# Shaping a nanobody against very short patch repair endonuclease

The starting design was a 112-residue nanobody set against very short patch repair endonuclease from Bacilli, possibly a single domain of it. Nothing was tested at the bench: all structures and effects on binding came from computation.

Target sequence: MLDVMTEEQRRKNMRAIKSVSKLESIVTKVLWKEGFRFRRNSKKLEGKPDISIKKYKVVIFIDSCFFHRCPLHGNIPKTNHEFWKKKLERNQERDKEVNQYYERLNWNILRIWEHDVKNDIEDVVRAISTFIKESKVN

Starting nanobody: EVQLVESGGGLVQAGGSLRLSCVASGIDISKSSMAWYRQPPGNERDWVATILRPIGVYADSVKGRFTVSRDNAKNTLYLQMNSLEPEDTATYYCWDDLAAIWGQGTLVTVSS

Predicted starting complex, target first:
Amino acid sequence: MLDVMTEEQRRKNMRAIKSVSKLESIVTKVLWKEGFRFRRNSKKLEGKPDISIKKYKVVIFIDSCFFHRCPLHGNIPKTNHEFWKKKLERNQERDKEVNQYYERLNWNILRIWEHDVKNDIEDVVRAISTFIKESKVN
Amino acid sequence: EVQLVESGGGLVQAGGSLRLSCVASGIDISKSSMAWYRQPPGNERDWVATILRPIGVYADSVKGRFTVSRDNAKNTLYLQMNSLEPEDTATYYCWDDLAAIWGQGTLVTVSS
């Protein structure tokens, strides 16, 4: 079955990508302003973390509720159901593999859902700040 | 195997308090983001609170009334629920982000 995505579905997908990217940018701008220094969107680190600090073995992922099937919003679309089921289940499996990779190497890994950021961006920024500070001691 | 087991639910009068526990086995919760969700009777599951390591994040409907915490030595996540209201009636579920696993749920009923 070829990927036959409607134009409306394509626009929905692009809006979801833009939404997460916008929230990520707001979070990283606040962290930078507070004096934190980090790499964004590293392609060299396993799983391509959104925020990383190799010196302290820190990786942070800000996960789209749709593409990573959050426990609240992770419904599989009925249109092209088998395609999306396969794709989203593969993403979830890859997320588990990435988590295990960093856990085995004793890196500091933090995953944050899109809906956590939308609900209270200030608390999320505070959580990330605390996490980074704690990782410097370990 | 990895398992999450909730307990502490029950019947309580409006204005009362309950503390829910979620005991984990097969994983070390000290390194996970964990969350509480709830499903009111006949309704969809709602998010309640997430613990992003030491920092708790809360749904607006429970802010100031509920507190999420954990005891790493007991490998247990807690939800302290104060000033309970009838609309807090639901089955409460524990979730672990890294393991991507649910608990079985514990029922909380708040009577007026």
């Amino acid at each position: 079955m070829l990927d036959v995505m409607t134009e409306e579905q394509r626009r929905k997908n692009m809006r979801a990508i833009k939404s997460v990217s916008k929230l990520e940018s707001i979070v990283t701008k606040v962290l930078w302003k507070e004096g934190f220094r980090f790499r964004r969107n590293s392609k060299k680190l396993e799983g391509k973390p959104d925020i990383s600090i190799k010196k302290y073995k820190v990786v942070i992922f800000i996960d789209s509720c749709f593409f990573h099937r959050c426990p609240l919003h992770g419904n599989i679309p009925k249109t092209n159901h088998e395609f999306w089921k396969k794709k989203l289940e593969r993403n979830q499996e890859r997320d588990k593999e990435v988590n295990q990779y960093y856990e085995r190497l004793n890196w500091n890994i933090l995953r944050i859902w899109e809906h956590d950021v939308k609900n209270d961006i200030e608390d999320v920024v505070r959580a990330i700040s605390t996490f980074i500070k704690e990782s410097k001691v370990n | 195997e990895v398992q999450l087991v909730e307990s502490g639910g029950g019947l309580v009068q409006a204005g009362g308090s309950l503390r829910l526990s979620c005991v984990a086995s097969g994983i070390d919760i000290s390194k996970s983001s964990m969350a509480w969700y709830r499903q009111p009777p006949g309704n969809e599951r709602d998010w309640v609170a997430t613990i992003l390591r030491p920092i708790g994040v809360y749904a607006d409907s429970v802010k100031g009334r509920f507190t999420v915490s954990r005891d790493n030595a007991k490998n247990t996540l807690y939800l302290q629920m104060n000033s309970l209201e009838p609309e807090d009636t639901a089955t409460y579920y524990c979730w672990d982000d890294l393991a991507a696993i649910w608990g079985q749920g514990t029922l909380v009923t708040v009577s007026s």

Numbering ran sequentially along each chain, without an antibody scheme. The nanobody's CDR1 hydrogen-bonded to the target strand around Arg111, while CDR2 lay against the target helix carrying Arg126, Ala127 and Phe131. CDR3 reached target Asn99 and Trp113, and framework aromatics covered target Pro71 and Leu72.

In each round, a script changed the best nanobody so far, the incumbent.

## 1. Positions 53 and 97

Arg53Met in CDR2 and Asp97Gly in CDR3 left predicted binding about level. Methionine kept arginine's packing on target Phe131 but lost its hydrogen bond to the Ile109 backbone. Glycine gave up aspartate's hydrogen bond and packing with target Trp113. Those contacts seemed dispensable, and the start remained the incumbent.

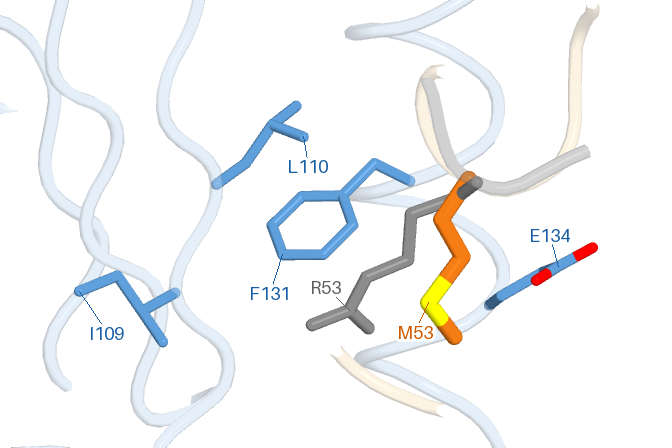
Arg53Met near target Ile109 and Phe131, with the old side chain gray, the new one orange and target residues blue. Throughout, dashed lines are the polar contacts of just the one model drawn; the text counts only contacts that most of the models share.

## 2. Positions 33 and 53

With Ser33Gly in CDR1 and Arg53Leu, computed binding hardly moved. Glycine dropped serine's hydrogen bond to the backbone of target Arg111. Leucine, like methionine, still leaned on target Phe131, suggesting that a nonpolar chain could stand in for arginine. Neither change was kept.

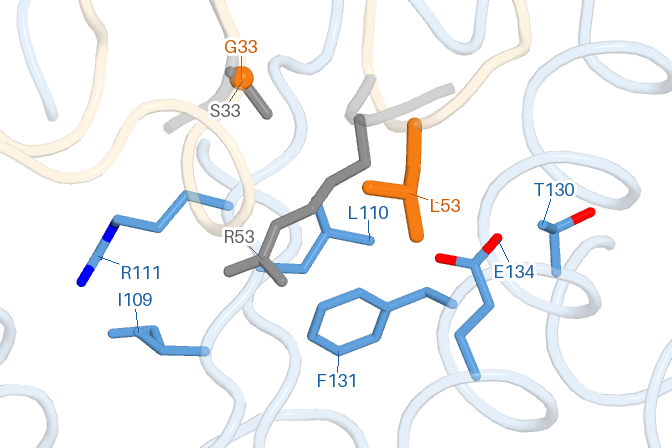
Arg53Leu and Ser33Gly beside target Ile109, Arg111 and Phe131.

## 3. Positions 31, 53 and 59

Lys31Tyr in CDR1, with Arg53Ser and Ala59Val in CDR2, was predicted to impair binding severely. Lys31 had hydrogen-bonded to target Asn106, and Ala59 had grazed target Asn119. Serine may have been too short to cover target Phe131, but the rejected variant could not be placed reliably, leaving the cause unresolved.

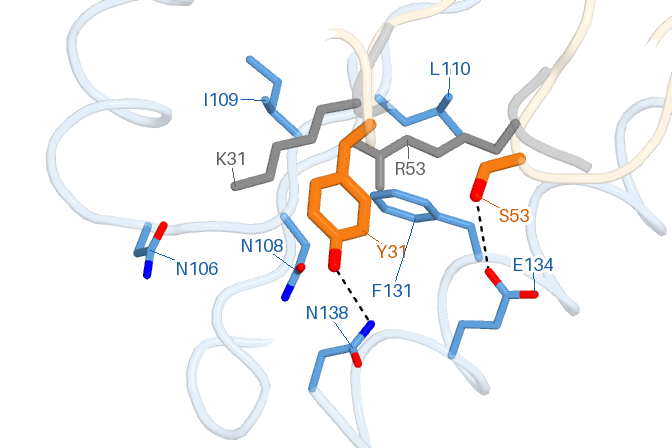
Arg53Ser and Lys31Tyr with target Asn106, Ile109 and Phe131.

## 4. Position 97

Asp97His outperformed the incumbent in silico by a wide margin. Aspartate had engaged target Trp113. Histidine packed on target Arg111, Ile112 and Trp113, and hydrogen-bonded to target Asp63 and the Arg111 backbone. The nanobody's Leu98 gained packing on target Ile109, although its Arg53 lost the bond to that residue's backbone.

A flat ring able to donate hydrogen bonds plausibly suited this spot better than a negative charge near the target's own aspartate. This design became the incumbent.

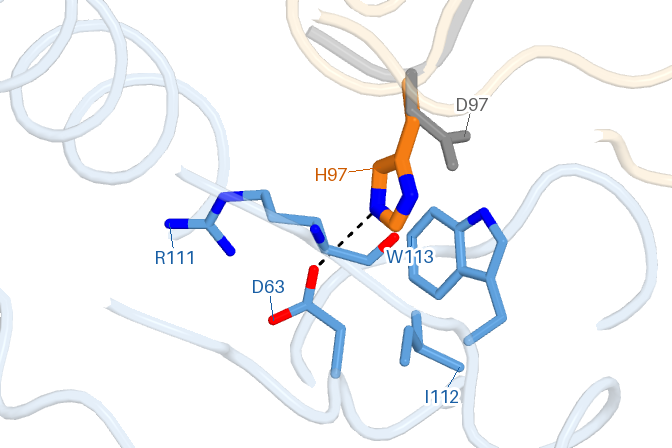
Asp97His among target Asp63, Arg111, Ile112 and Trp113.

## 5. Positions 52, 55 and 99

Leu52Ile and Ile55Arg in CDR2, with Ala99Gly in CDR3, sent computed binding sharply down. Residue 52 traded target Ile112 for Leu110, while residue 99 still only brushed target Lys96. Arg55 formed a salt bridge with target Asp123 but sat close to the positive Arg126. The nanobody's Ser33 also lost its hydrogen bond. Repulsion may have contributed, but no change was isolated, and all were discarded.

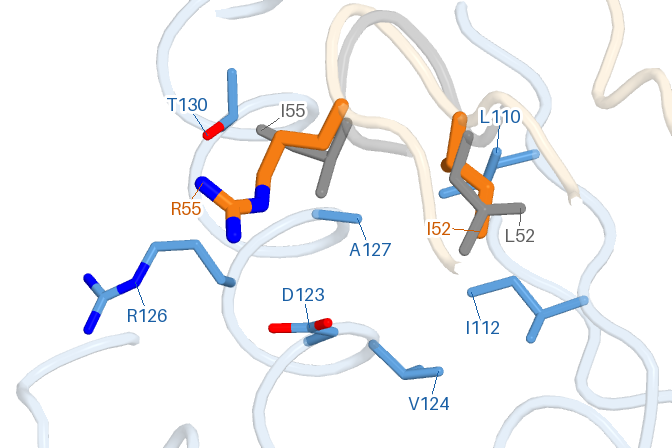
Ile55Arg and Leu52Ile facing target Leu110, Ile112, Asp123 and Arg126.

## 6. Position 55

Ile55Leu underperformed in silico. Leucine preserved the packing on target Arg126 and Ala127 and added Thr130, while the nanobody's Pro54 reached target Glu134. The contacts did not explain the decline, and isoleucine stayed.

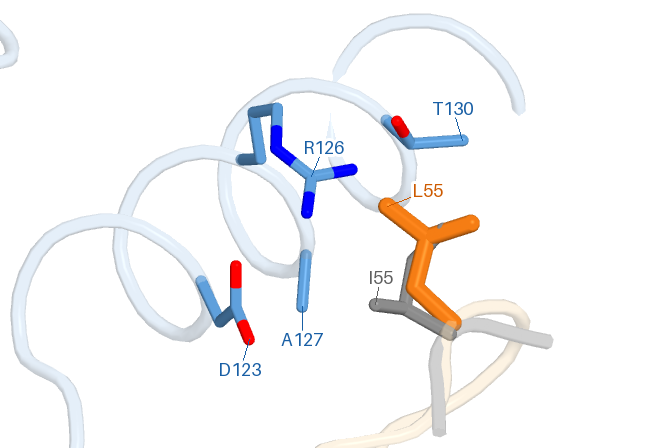
Ile55Leu against target Arg126, Ala127 and Thr130.

## 7. Position 32

Ser32Arg in CDR1 was predicted to impair binding. Where serine had no lasting contact, arginine made a salt bridge with target Glu103, and the nanobody's Arg53 paired with target Glu134. However, its Ser33 let go of the target backbone. Exposed charge pairs compete with water and perhaps could not repay that loss. The incumbent stood.

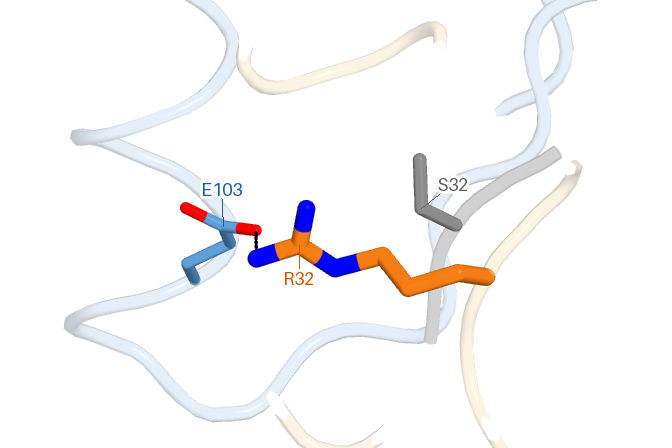
Ser32Arg next to target Glu103.

## 8. Positions 31, 53 and 55

Computed binding went down steeply with Lys31Tyr, Arg53Phe and Ile55Arg. Tyr31 left the edge of target Asn106 and Ile109 for Phe131 and Glu134, and Phe53 spread from target Phe131 onto Thr130 and Glu134. Arg55 again met both target Asp123 and the like-charged Arg126.

The nanobody's Ser33 and Thr50 lost their hydrogen bonds, so the larger side chains may have unseated the loops. None was retained.

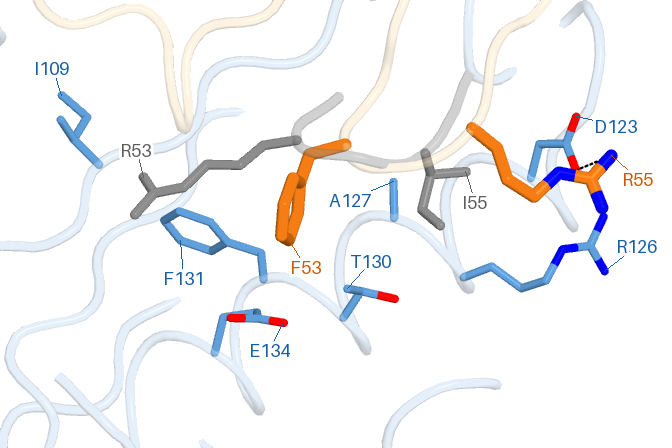
Arg53Phe and Ile55Arg along target Asp123, Arg126, Phe131 and Glu134.

## 9. Positions 52 and 98

Leu52Phe and Leu98Phe made little difference in silico. Phe52 added target Leu110 and Asp116 to leucine's contacts with Ile112 and Ala127. Phe98 kept the backbone hydrogen bond to target Asn99 and extended its packing to Glu103. The nanobody's Thr50 lost hold of target Asp116, possibly offsetting the extra packing, and the incumbent stayed.

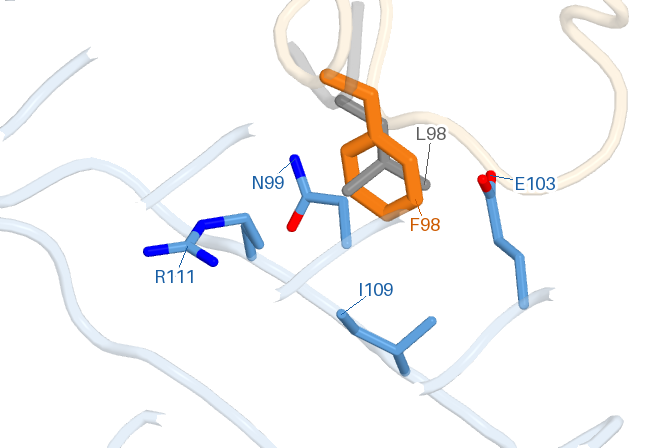
Leu98Phe with target Asn99, Glu103, Ile109 and Arg111.

## 10. Positions 33, 55 and 98

Ser33Ala, Ile55Tyr and Leu98Ser underperformed heavily in silico and were dropped. Together they removed a hydroxyl bonded to target Arg111, added bulk by target Arg126, and shortened the side chain covering target Ile109. No dependable binding geometry emerged to show which mattered.

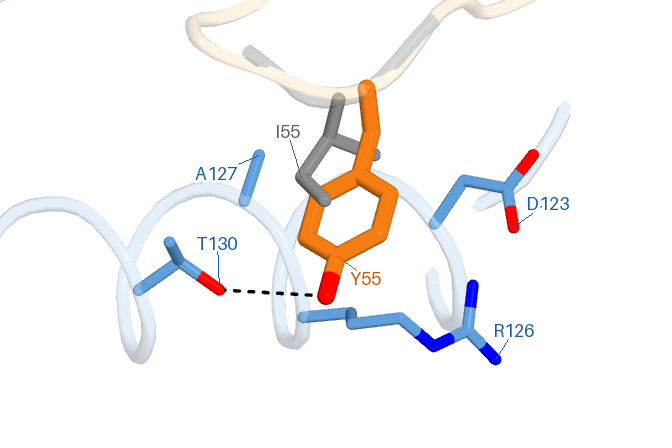
Ile55Tyr beside target Asp123, Arg126, Ala127 and Thr130.

## 11. Positions 32, 52 and 100

Ser32Arg and Leu52Phe, joined by Ala100Ile in CDR3, were predicted to improve binding. Arg32 paired with target Glu103, and Phe52 covered target Leu110, Ile112 and Ala127. Alanine had only skimmed target Lys96, whereas isoleucine packed on both it and Gln92. The nanobody's Arg45 and Arg53 gained hydrogen bonds to the target's Pro71 backbone and Asn108, respectively, while its Ser33 and Thr50 lost theirs.

Arg32 had hurt alone, and Phe52 had been part of a neutral pair. That pointed toward Ile100 or a cooperative effect, without settling which. All three entered the new incumbent.

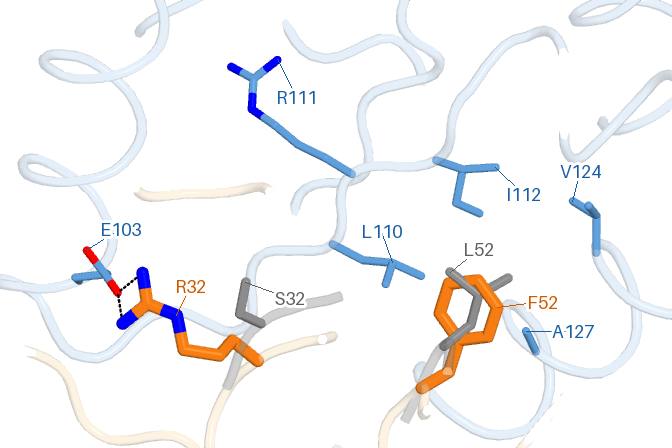
Leu52Phe and Ser32Arg with target Glu103, Leu110, Ile112 and Ala127.

## 12. Positions 97 and 98

His97Val and Leu98Glu brought a large fall in computed binding. Valine retained only a glancing touch on target Arg111, losing histidine's hydrogen bonds and packing. Glutamate hydrogen-bonded to target Asn99 but abandoned Ile109 and Arg111 and approached the negative Glu103. Lost packing and repulsion probably both counted, and the pair was rejected.

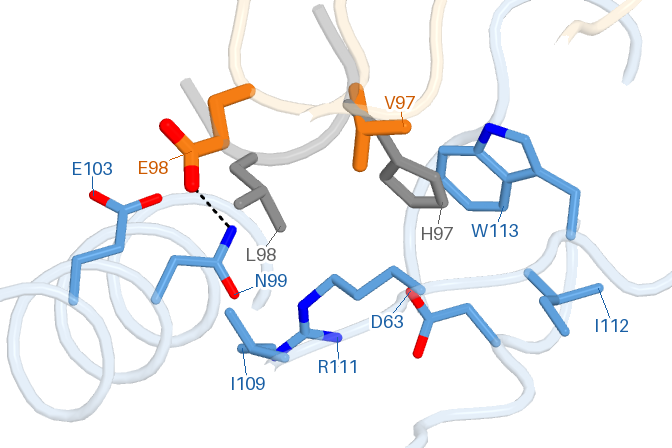
Leu98Glu and His97Val near target Asn99, Glu103, Arg111 and Trp113.

## 13. Positions 57 and 100

Val57Glu in CDR2 and Ile100Leu underperformed the incumbent in silico. Leucine kept isoleucine's partners, target Gln92 and Lys96. Valine had packed on target Asp123; glutamate added a hydrogen bond to target Asn119 but put negative charge near both Asp116 and Asp123. That was the likelier culprit, though it was not tried alone. Both changes were set aside.

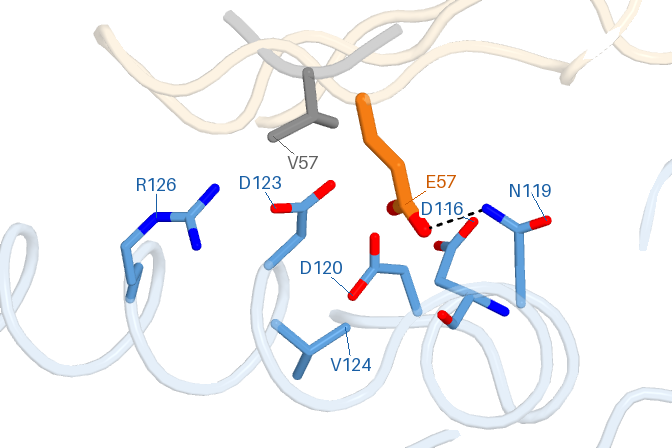
Val57Glu among target Asp116, Asn119 and Asp123.

## 14. Positions 54, 97 and 98

Pro54Gln in CDR2, with His97Trp and Leu98Gln, was predicted to impair binding greatly. Gln54 lost proline's packing on target Thr130 and Glu134. Tryptophan packed on target Asp63, Arg111 and Trp113 without histidine's hydrogen bonds, and Gln98 kept only packing on target Asn99. A bigger ring apparently could not compensate for the losses, so the incumbent held.

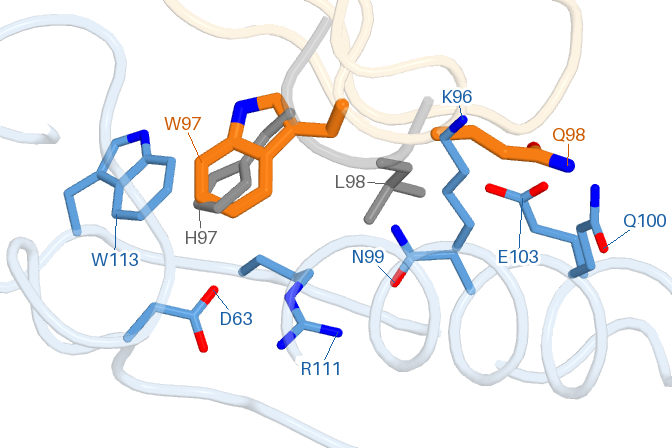
His97Trp and Leu98Gln around target Asp63, Asn99, Arg111 and Trp113.

## 15. Positions 33 and 54

With Ser33Gln and Pro54Ser, computed binding went up. Serine 33 had been just skirting target Leu110; glutamine, presumably through its longer reach, restored the hydrogen bond to the target's Arg111 backbone. Ser54 replaced proline's packing with a hydrogen bond to target Glu134.

The nanobody's Lys63 gained a salt bridge with target Asp123, while its His97 lost hydrogen bonds and its packing on target Ile112. Credit could not be divided between the changes, and both were kept.

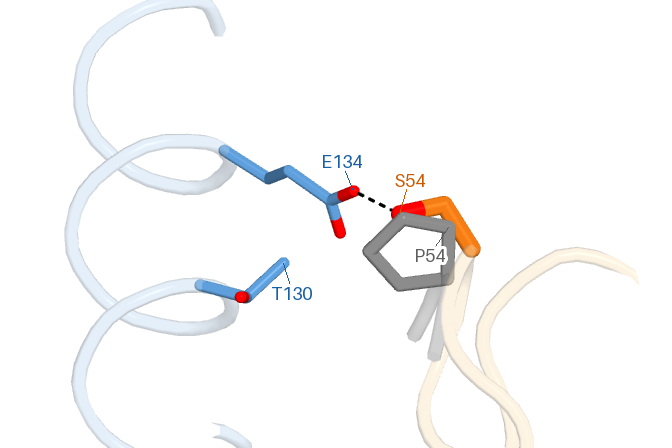
Pro54Ser beside target Thr130 and Glu134.

## What the target wanted

The round 15 design was the best overall, carrying Ser32Arg, Ser33Gln, Leu52Phe, Pro54Ser, Asp97His and Ala100Ile. It far outperformed the start in silico, with a confidently modelled interface.

Final nanobody: EVQLVESGGGLVQAGGSLRLSCVASGIDISKRQMAWYRQPPGNERDWVATIFRSIGVYADSVKGRFTVSRDNAKNTLYLQMNSLEPEDTATYYCWDHLAIIWGQGTLVTVSS

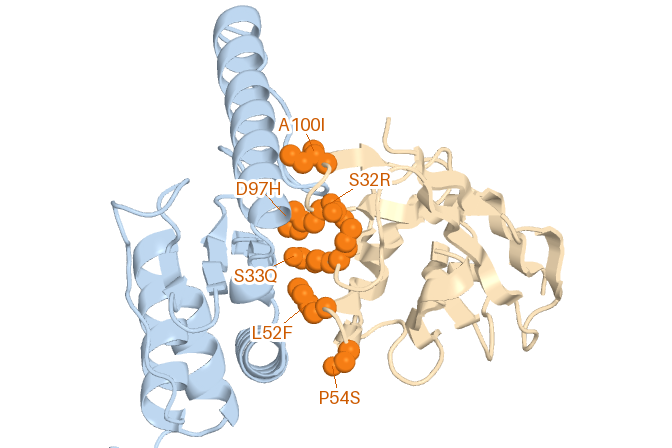
The final complex, with the target pale blue, the nanobody pale orange and side chains differing from the start as orange spheres.

In CDR3, the predictions favored histidine at 97 against target Arg111 and Trp113, the only gain traced to a single change. They favored leucine or phenylalanine at 98 over target Ile109, and isoleucine at 100 by target Gln92 and Lys96.

In CDR2, they favored a large hydrophobe at 52, enough length at 53 to cover target Phe131, isoleucine at 55 and valine at 57. Polar Gln33 and Ser54 helped as a pair, and Arg32 was accepted only in combination. The nanobody's Tyr37, Trp95 and Trp102 still covered target Pro71, though they were never varied.

The predictions disfavored leucine at 55 and, within combined changes, tyrosine at 31, polar side chains at 98, and like charges facing target Arg126, Glu103 or Asp123. Extra contacts alone were no guarantee of better predicted binding.